Scientist: The target is UPF0234 protein EPN29_06925, and both sequences follow.
Target: MRSSTSPVAEYSFDVVSEFDPAELTNALDQARREVGTRYDFKDTATAYDQRDETIVIESASEDRAKAALQVLREKAARRQLSPKLFQAGEPKTVGKGRGQIEVQLNAGITDELARDLRKRIQNVTPKVQVRIQGDQLRVVGKDKDALQLVIKSLRDAEDIPVPLQFTNYR
Starting binder: DRFFDFLVNLFRRSFYRNLRYAAEENGIRLSPEEAEELFRRFMEQVRERGLRNWRDIRRLMRAFLQAFFEEARQQ

Predicted starting complex, target first:
């Protein structure tokens, strides 16, 4: 069997959906400090509680919980966290009239998304091969311009529900 | 600690997807109990090494699974 390491250039990269967990923690800490000092959050007991793959925001009302979510979005953006990371559910009123928003952290590539991404990439160009490898995809091709076109197409797609990164260039 | 617990929750699904992929590649079937024990051991290594970012943890995950399945294939 011939080696795949022939001198003919083969290029590849991985498609992943990640975020820096420390940067999220830092953004949450900054948001907590801001709501702790801003007058419009005084006496609201506004809190961000990080649980599993969610962040639970609670405040004095649904309106104040929405404002607290916006503070978090702003801090995260300044730390280069994708806005796609935060999928907020509908605000709701919970015990004692308090407002609550559950925010799902959108990261990772599910099996369904992986199959959709492979199909999208195959529709962009026939010049690449796509392999699904656990929670990532590997894109391989001999034409570097075709690989760059794939990257651009995925970056420009607004309907992909998670942030994507392109790593491990070879 | 609270940050480590966050990492555990964050990486559970990623680990199980990568474990399933590797098990299929090697023709090995694992019980849910075996998979959970592997996840626990993996996250203990994350903690022992002080890893905090996704890329370092993913790199360890690949090495961890590769080593496990290489040993399992010898049996």
């Amino acid at each position: 069997m011939r080696s795949s390491t022939s001198p003919v250039a083969e290029y590849s990269f991985d498609v992943v959906s990640e975020f820096d967990p420390a940067e999220l923690t830092n953004a949450l800490d900054q948001a907590r400090r801001e709501v702790g000092t801003r007058y419009d959050f005084k006496d609201t007991a506004t809190a961000y509680d990080q649980r599993d793959e969610t962040i639970v925001i609670e405040s004095a009302s649904e309106d104040r919980a929405k404002a607290a979510l916006q503070v978090l979005r702003e801090k995260a953006a300044r730390r280069q966290l994708s806005p796609k990371l935060f999928q907020a559910g509908e605000p709701k009123t919970v015990g004692k009239g308090r407002g609550q928003i559950e925010v799902q952290l959108n990261a990772g590539i599910t099996d369904e998304l992986a199959r959709d991404l492979r199909k999208r990439i195959q529709n962009v160009t026939p010049k690449v091969q796509v392999r699904i490898q656990g929670d990532q995809l590997r894109v391989v091709g001999k034409d570097k311009d075709a690989l760059q076109l794939v990257i651009k197409s995925l970056r420009d797609a607004e309907d992909i529900p998670v942030p994507l990164q392109f790593t491990n260039y070879r | 600690d609270r940050f480590f617990d966050f990492l555990v929750n964050l990486f559970r699904r990623s680990f199980y997807r990568n474990l399933r992929y590797a098990a299929e590649e090697n023709g090995i079937r694992l019980s849910p109990e075996e998979a959970e024990e592997l996840f626990r051991r993996f996250m203990e290594q994350v903690r022992e090494r002080g890893l905090r970012n996704w890329r370092d943890i993913r790199r360890l995950m690949r090495a961890f699974l590769q080593a496990f399945f290489e040993e399992a294939r010898q049996q």
All structures and binding effects discussed here are computed predictions; none of these binders has been made or tested in a lab. The first variant carries W54Q, on helix 3 of the binder. How does it compare with the starting design?

Colleague: Its predicted affinity is lower, so the starting design remains the parent. W54 packs against E18, F19 and A107 in the target's loops. Q54 still lies against E18 and F19, reaches P21, and makes an H-bond to the backbone of F19, but it loses A107. The likely cost is the large aromatic surface, which a smaller, polar side chain doesn't replace.

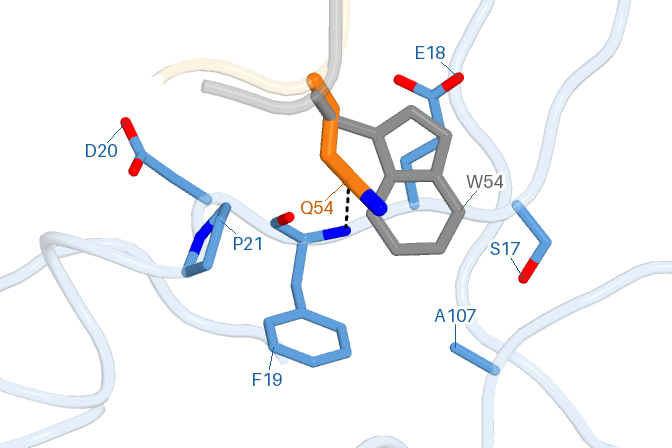
W54Q on the binder, with the old side chain in gray, the new one in orange, and target residues including E18, F19 and A107 in blue. Here and below, any dashes link polar atoms that lie close in one sampled model; a bond that most other predictions lack is treated as absent in the text.

Scientist: Next is F6L, on helix 1. What does that mutation do to the parent?

Colleague: It is predicted to weaken binding, and the parent stands. F6 sits among the target's F19, P21, L24, Q50 and L105, a mostly greasy patch. With L6, the model settles on no pose it trusts, so there are no new contacts to compare. Leucine is also hydrophobic, so the problem may be its smaller size and missing ring.

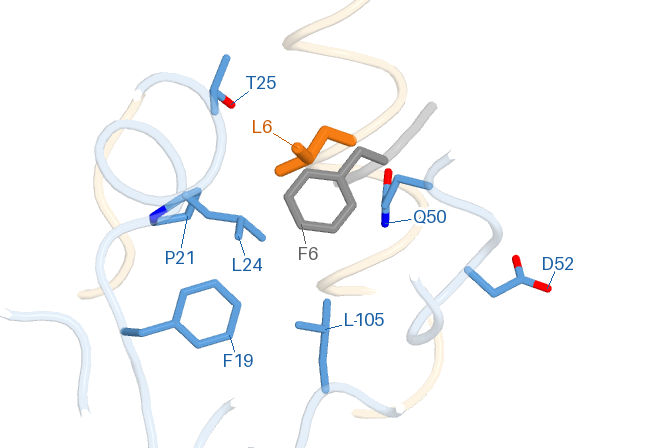
F6L on the binder, with target residues F19, P21, L24, Q50 and L105 among those drawn.

Scientist: One position along, L7F goes the other way, from leucine to phenylalanine. Does the extra bulk help?

Colleague: The calculation disfavors it, so the parent is unchanged. L7 packs only on the target's P21, whereas F7 touches F19, P21 and L24. That looks like a gain until you check the neighbors: F6 loses its contacts with F19 and P21, and L10 loses P21. The larger ring probably takes up space those side chains were using.

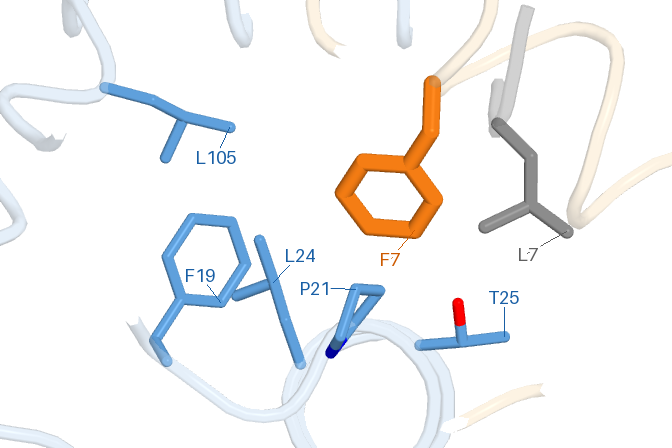
L7F on the binder, with target residues F19, P21 and L24 among those drawn.

Scientist: Back to helix 3 for R58L. What happens when that arginine becomes leucine?

Colleague: Predicted affinity is far lower, and the parent is kept. R58 forms salt bridges with two target acids, E18 and D135. The model finds no reliable placement for the L58 variant. Leucine has no charge to offer those acids, which is the simplest explanation.

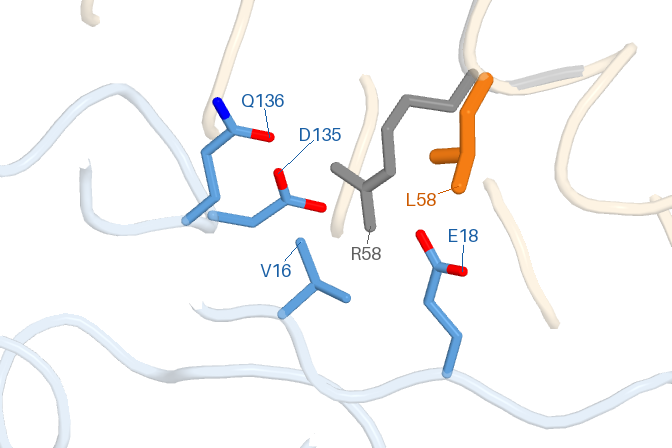
R58L on the binder, the variant laid onto the earlier design's pose, with target residues E18 and D135 among those drawn.

Scientist: R58M keeps a longer, more flexible chain at the same position. Is that enough?

Colleague: No, this variant is also predicted to weaken binding, and the parent holds. M58 only grazes D135, and both salt bridges are gone. Elsewhere, F6 loses F19 and R17 loses its packing on D135. Methionine has length but no positive charge, so length alone probably can't stand in for arginine.

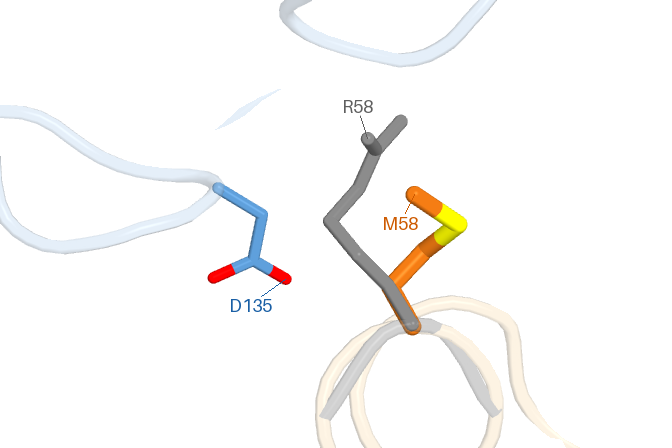
R58M on the binder, the old binder laid onto the new pose, with target residue D135 drawn.

Scientist: S14T is a small step on helix 1: the hydroxyl stays and a methyl group is added. How does it fare?

Colleague: Much worse than its size suggests: the calculation strongly disfavors it, and the parent stays. S14 makes an H-bond to the target's D135. With T14, no pose comes out with confidence, so the fate of that bond is unknown. Since threonine could still hydrogen bond, the added bulk is the likelier culprit.

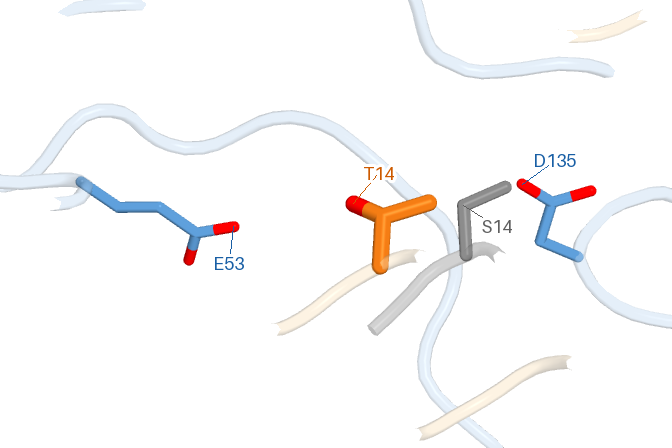
S14T on the binder, with target residues E53 and D135 drawn.

Scientist: L10V trims a leucine on helix 1. Can the interface spare that bit of side chain?

Colleague: Apparently not. Predicted affinity is lower, and the parent is retained. L10 packs on the target's F19 and P21, but the V10 variant has no dependable predicted pose. Valine is just as greasy but smaller, so it may fill the space less well.

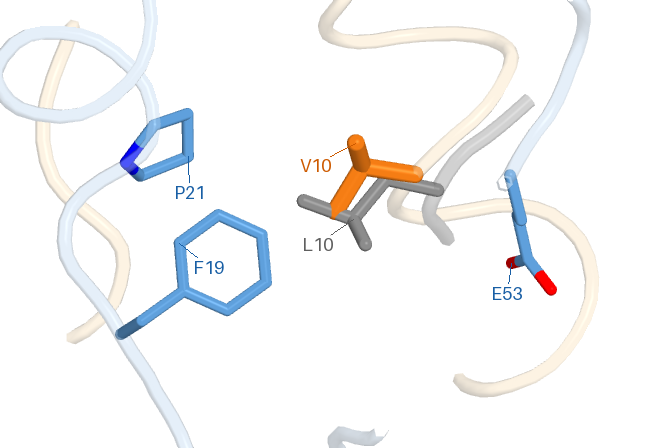
L10V on the binder, with target residues F19, P21 and E53 drawn.

Scientist: N9H puts histidine on helix 1, facing D52 in a target loop. What does the prediction say?

Colleague: This mutation is predicted to strengthen binding, so the N9H variant becomes the parent. The contacts don't show why: N9 packs on D52 and H-bonds to it, and H9 does the same.

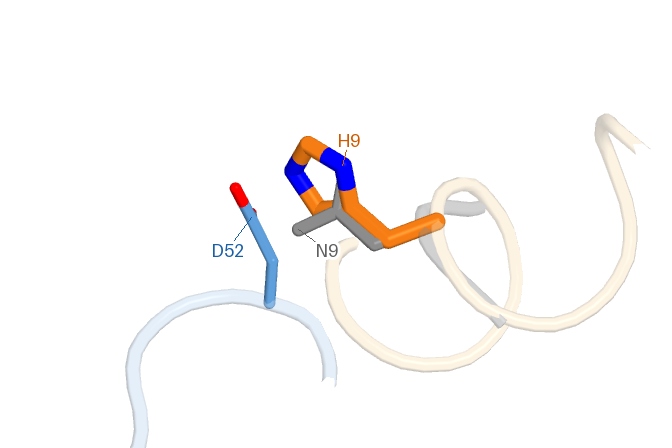
N9H on the binder, with target residue D52 drawn.

Scientist: With H9 in place, R17A cuts a long, charged side chain on helix 1 down to alanine. Does the new parent tolerate that?

Colleague: More than tolerates it: predicted affinity is higher, and the variant carrying N9H/R17A is now the parent. That is surprising from the contacts alone. R17 has a salt bridge with the target's D111, H-bonds to the backbone of I109 and G134, and packing on T110, D111, G134 and D135. A17 keeps only the packing on G134. Nearby, R13 trades its salt bridge with E53 for an H-bond to the backbone of A107. Perhaps holding the long arginine in place costs more than its contacts return, but the contact list can't prove that.

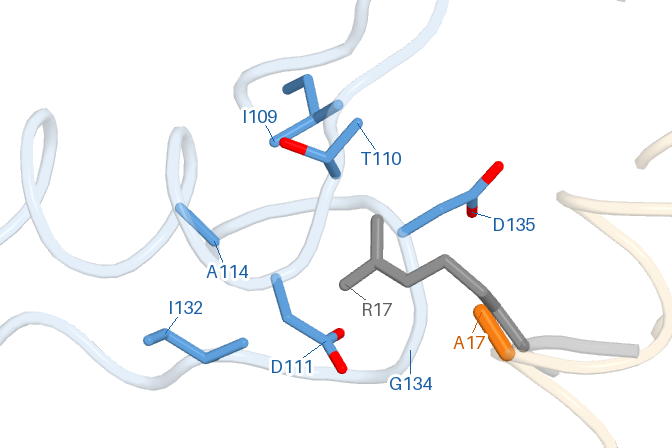
R17A on the binder, with target residues I109, T110, D111, G134 and D135 among those drawn.

Scientist: R58Y offers an aromatic ring with a hydroxyl at position 58. Could that replace the arginine in this parent?

Colleague: The prediction says no, by a wide margin: binding is expected to be far weaker, and the parent stands. R58 still bridges E18 and D135 here, while the Y58 variant gives no trustworthy pose. Tyrosine can hydrogen bond, but it normally carries no positive charge to set against two acids.

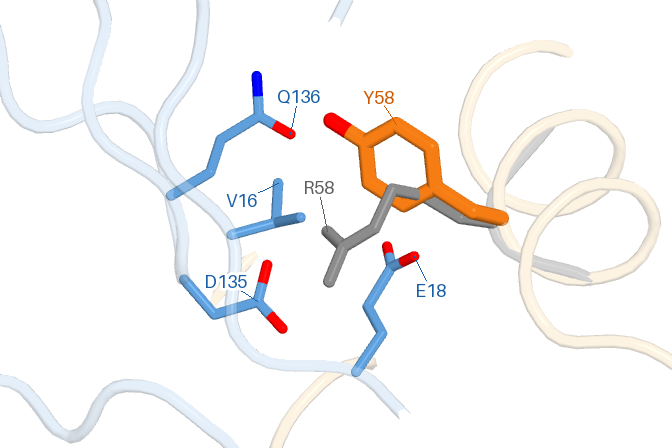
R58Y on the binder, the variant laid onto the earlier design's pose, with target residues E18 and D135 among those drawn.

Scientist: W54Q comes round again, now alongside H9 and A17. Is the answer the same?

Colleague: Not quite. Predicted affinity is about level with the parent's, which is kept. Q54 gives up F19 and A107, holding E18 and adding D20. Around it, R13 gains packing on T110, A17 on D135 and R58 on E18. Those gains may offset the lost tryptophan contacts, so the cost of this mutation seems to depend on the surrounding sequence.

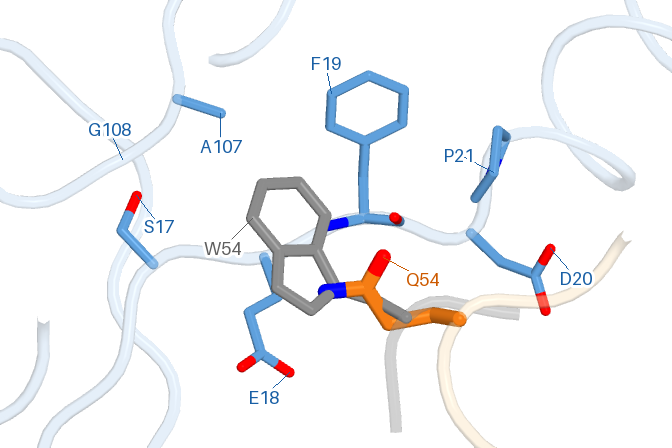
W54Q on the binder carrying H9 and A17, with target residues E18, F19, D20 and A107 among those drawn.

Scientist: W54F keeps a ring at that position but a smaller one. Where does it land?

Colleague: Below the parent, which remains in place: the calculation disfavors this variant. W54 packs on E18, F19 and A107, but F54 reaches only E18. R58 picks up an H-bond to the target's Q136, evidently without making up the difference. Being aromatic isn't sufficient here; the smaller ring probably covers too little.

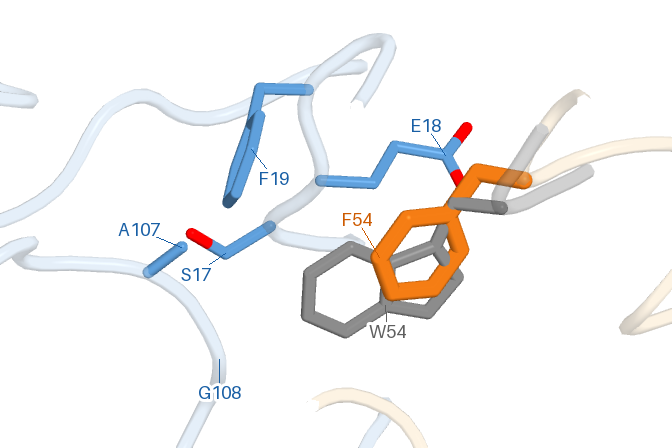
W54F on the binder, with target residues E18, F19 and A107 among those drawn.

Scientist: L10Q swaps the helix 1 leucine for a polar side chain of roughly similar length. Does a new H-bond pay for it?

Colleague: It does form one, but predicted affinity is far lower and the parent stays. Q10 H-bonds to the backbone of D52 and still packs on F19, but it loses P21. W54 gains contact with P21 instead. Placing a polar group against a greasy surface is the probable penalty.

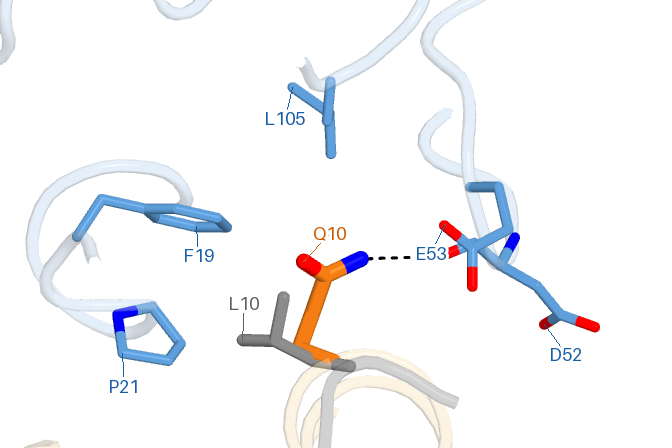
L10Q on the binder, with target residues F19, P21 and D52 among those drawn.

Scientist: N53R adds a positive charge in the binder loop just before helix 3, near the target's D20. Does it find a partner?

Colleague: Not a firm one, and binding is predicted to be essentially unchanged, so the parent is kept. N53 only brushes D20 and P21, and R53 makes no more than slight contact with D20. A side chain at the edge of the interface has little to lose or gain, which fits the flat result.

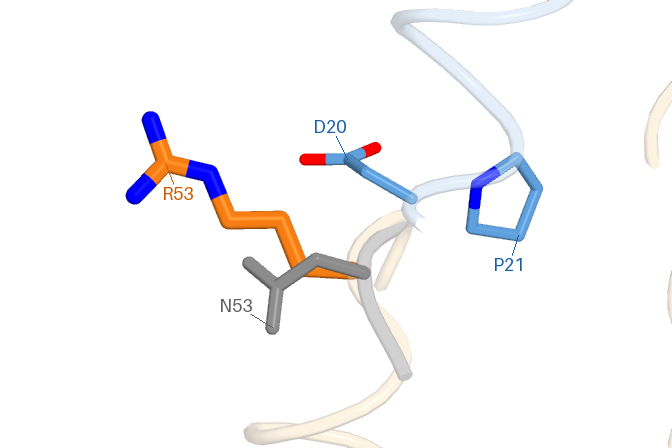
N53R on the binder, with target residues D20 and P21 drawn.

Scientist: R58L is back too, this time in the H9 and A17 background. Does the change of parent rescue it?

Colleague: It doesn't; this mutation is again predicted to weaken binding severely, and the parent holds. The salt bridges from R58 to E18 and D135 have no counterpart, and L58 again yields no confident placement. The need for a positive charge appears to survive the change of background.

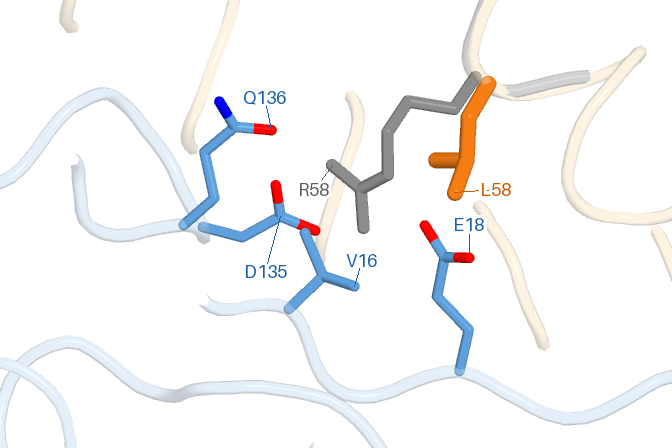
R58L on the binder carrying H9 and A17, the variant laid onto the earlier design's pose, with target residues E18 and D135 among those drawn.

Scientist: L10F makes position 10 larger while keeping it hydrophobic. Is there room?

Colleague: Probably not: predicted affinity falls far below the parent's, and the parent stays. Yet F10 packs on F19 and P21 just as L10 does, and A17 even gains D135. The contacts therefore don't reveal the problem, though a poor fit for the bulkier ring is a reasonable guess.

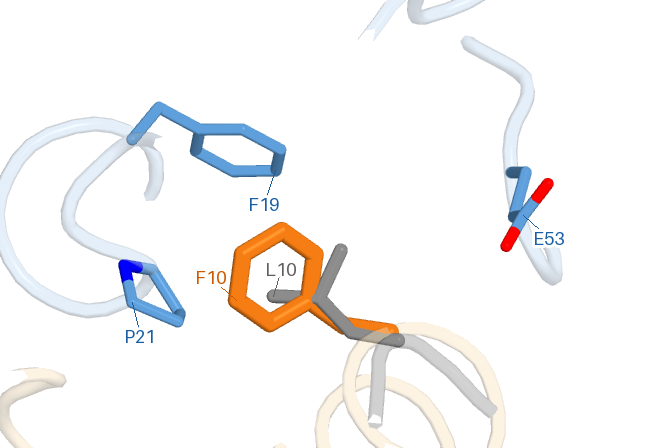
L10F on the binder, with target residues F19, P21 and E53 drawn.

Scientist: H9N restores the original asparagine while leaving A17 in place. Does the histidine still matter?

Colleague: Hardly, by this estimate: the two come out about equal, and the parent keeps H9. H9 packs on D52 in this parent, while N9 packs there and H-bonds to it as well. The advantage of histidine seen earlier, with R17 present, doesn't carry over clearly.

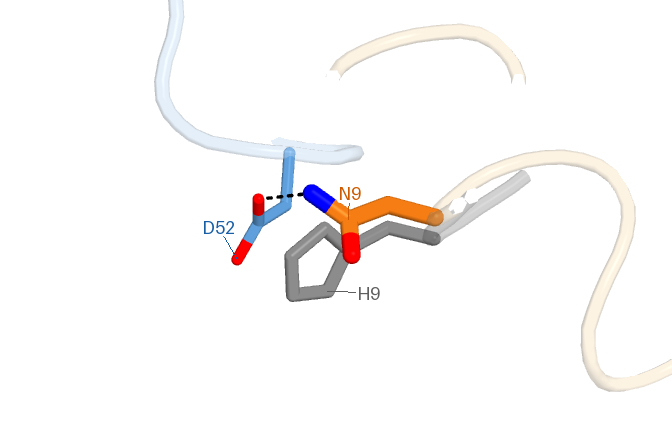
H9N on the binder, with target residue D52 drawn.

Scientist: So which design comes out best overall?

Colleague: The variant carrying N9H/R17A. Its predicted affinity is far higher than the starting design's, and its modelled interface is confident.
Final binder: DRFFDFLVHLFRRSFYANLRYAAEENGIRLSPEEAEELFRRFMEQVRERGLRNWRDIRRLMRAFLQAFFEEARQQ

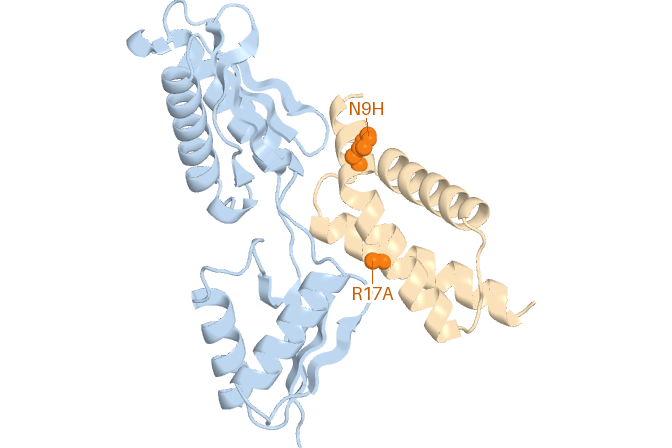
The whole final complex, with the target in pale blue, the binder in pale orange, and the side chains that differ from the start, H9 and A17, as orange spheres.

Scientist: What does this target want from a binder, then?

Colleague: The predictions favor a greasy helix face against F19, P21 and L24, flanked by charged and polar contacts to the target's acids. On that face, F6 and L7 each outrank the one replacement tried. L10 is the best-tested: smaller, larger and polar substitutes all lose, so leucine's size and greasiness both seem to matter.

Position 58 wants a positive charge facing E18 and D135; leucine, methionine and tyrosine all fall short. Position 14 favors a small serine beside D135, and even one extra methyl is disfavored. At 54, tryptophan is the safe choice: phenylalanine is worse, while glutamine's cost depends on the background.

Position 17 favors alanine over arginine, a reminder that more contacts needn't mean stronger predicted binding. Position 9 takes histidine or asparagine beside D52, with little between them once A17 is present, and 53 seems indifferent to the one change tried. F3, R13, N18, R20 and Y21 also touch the target, but they were never varied, so their importance remains open.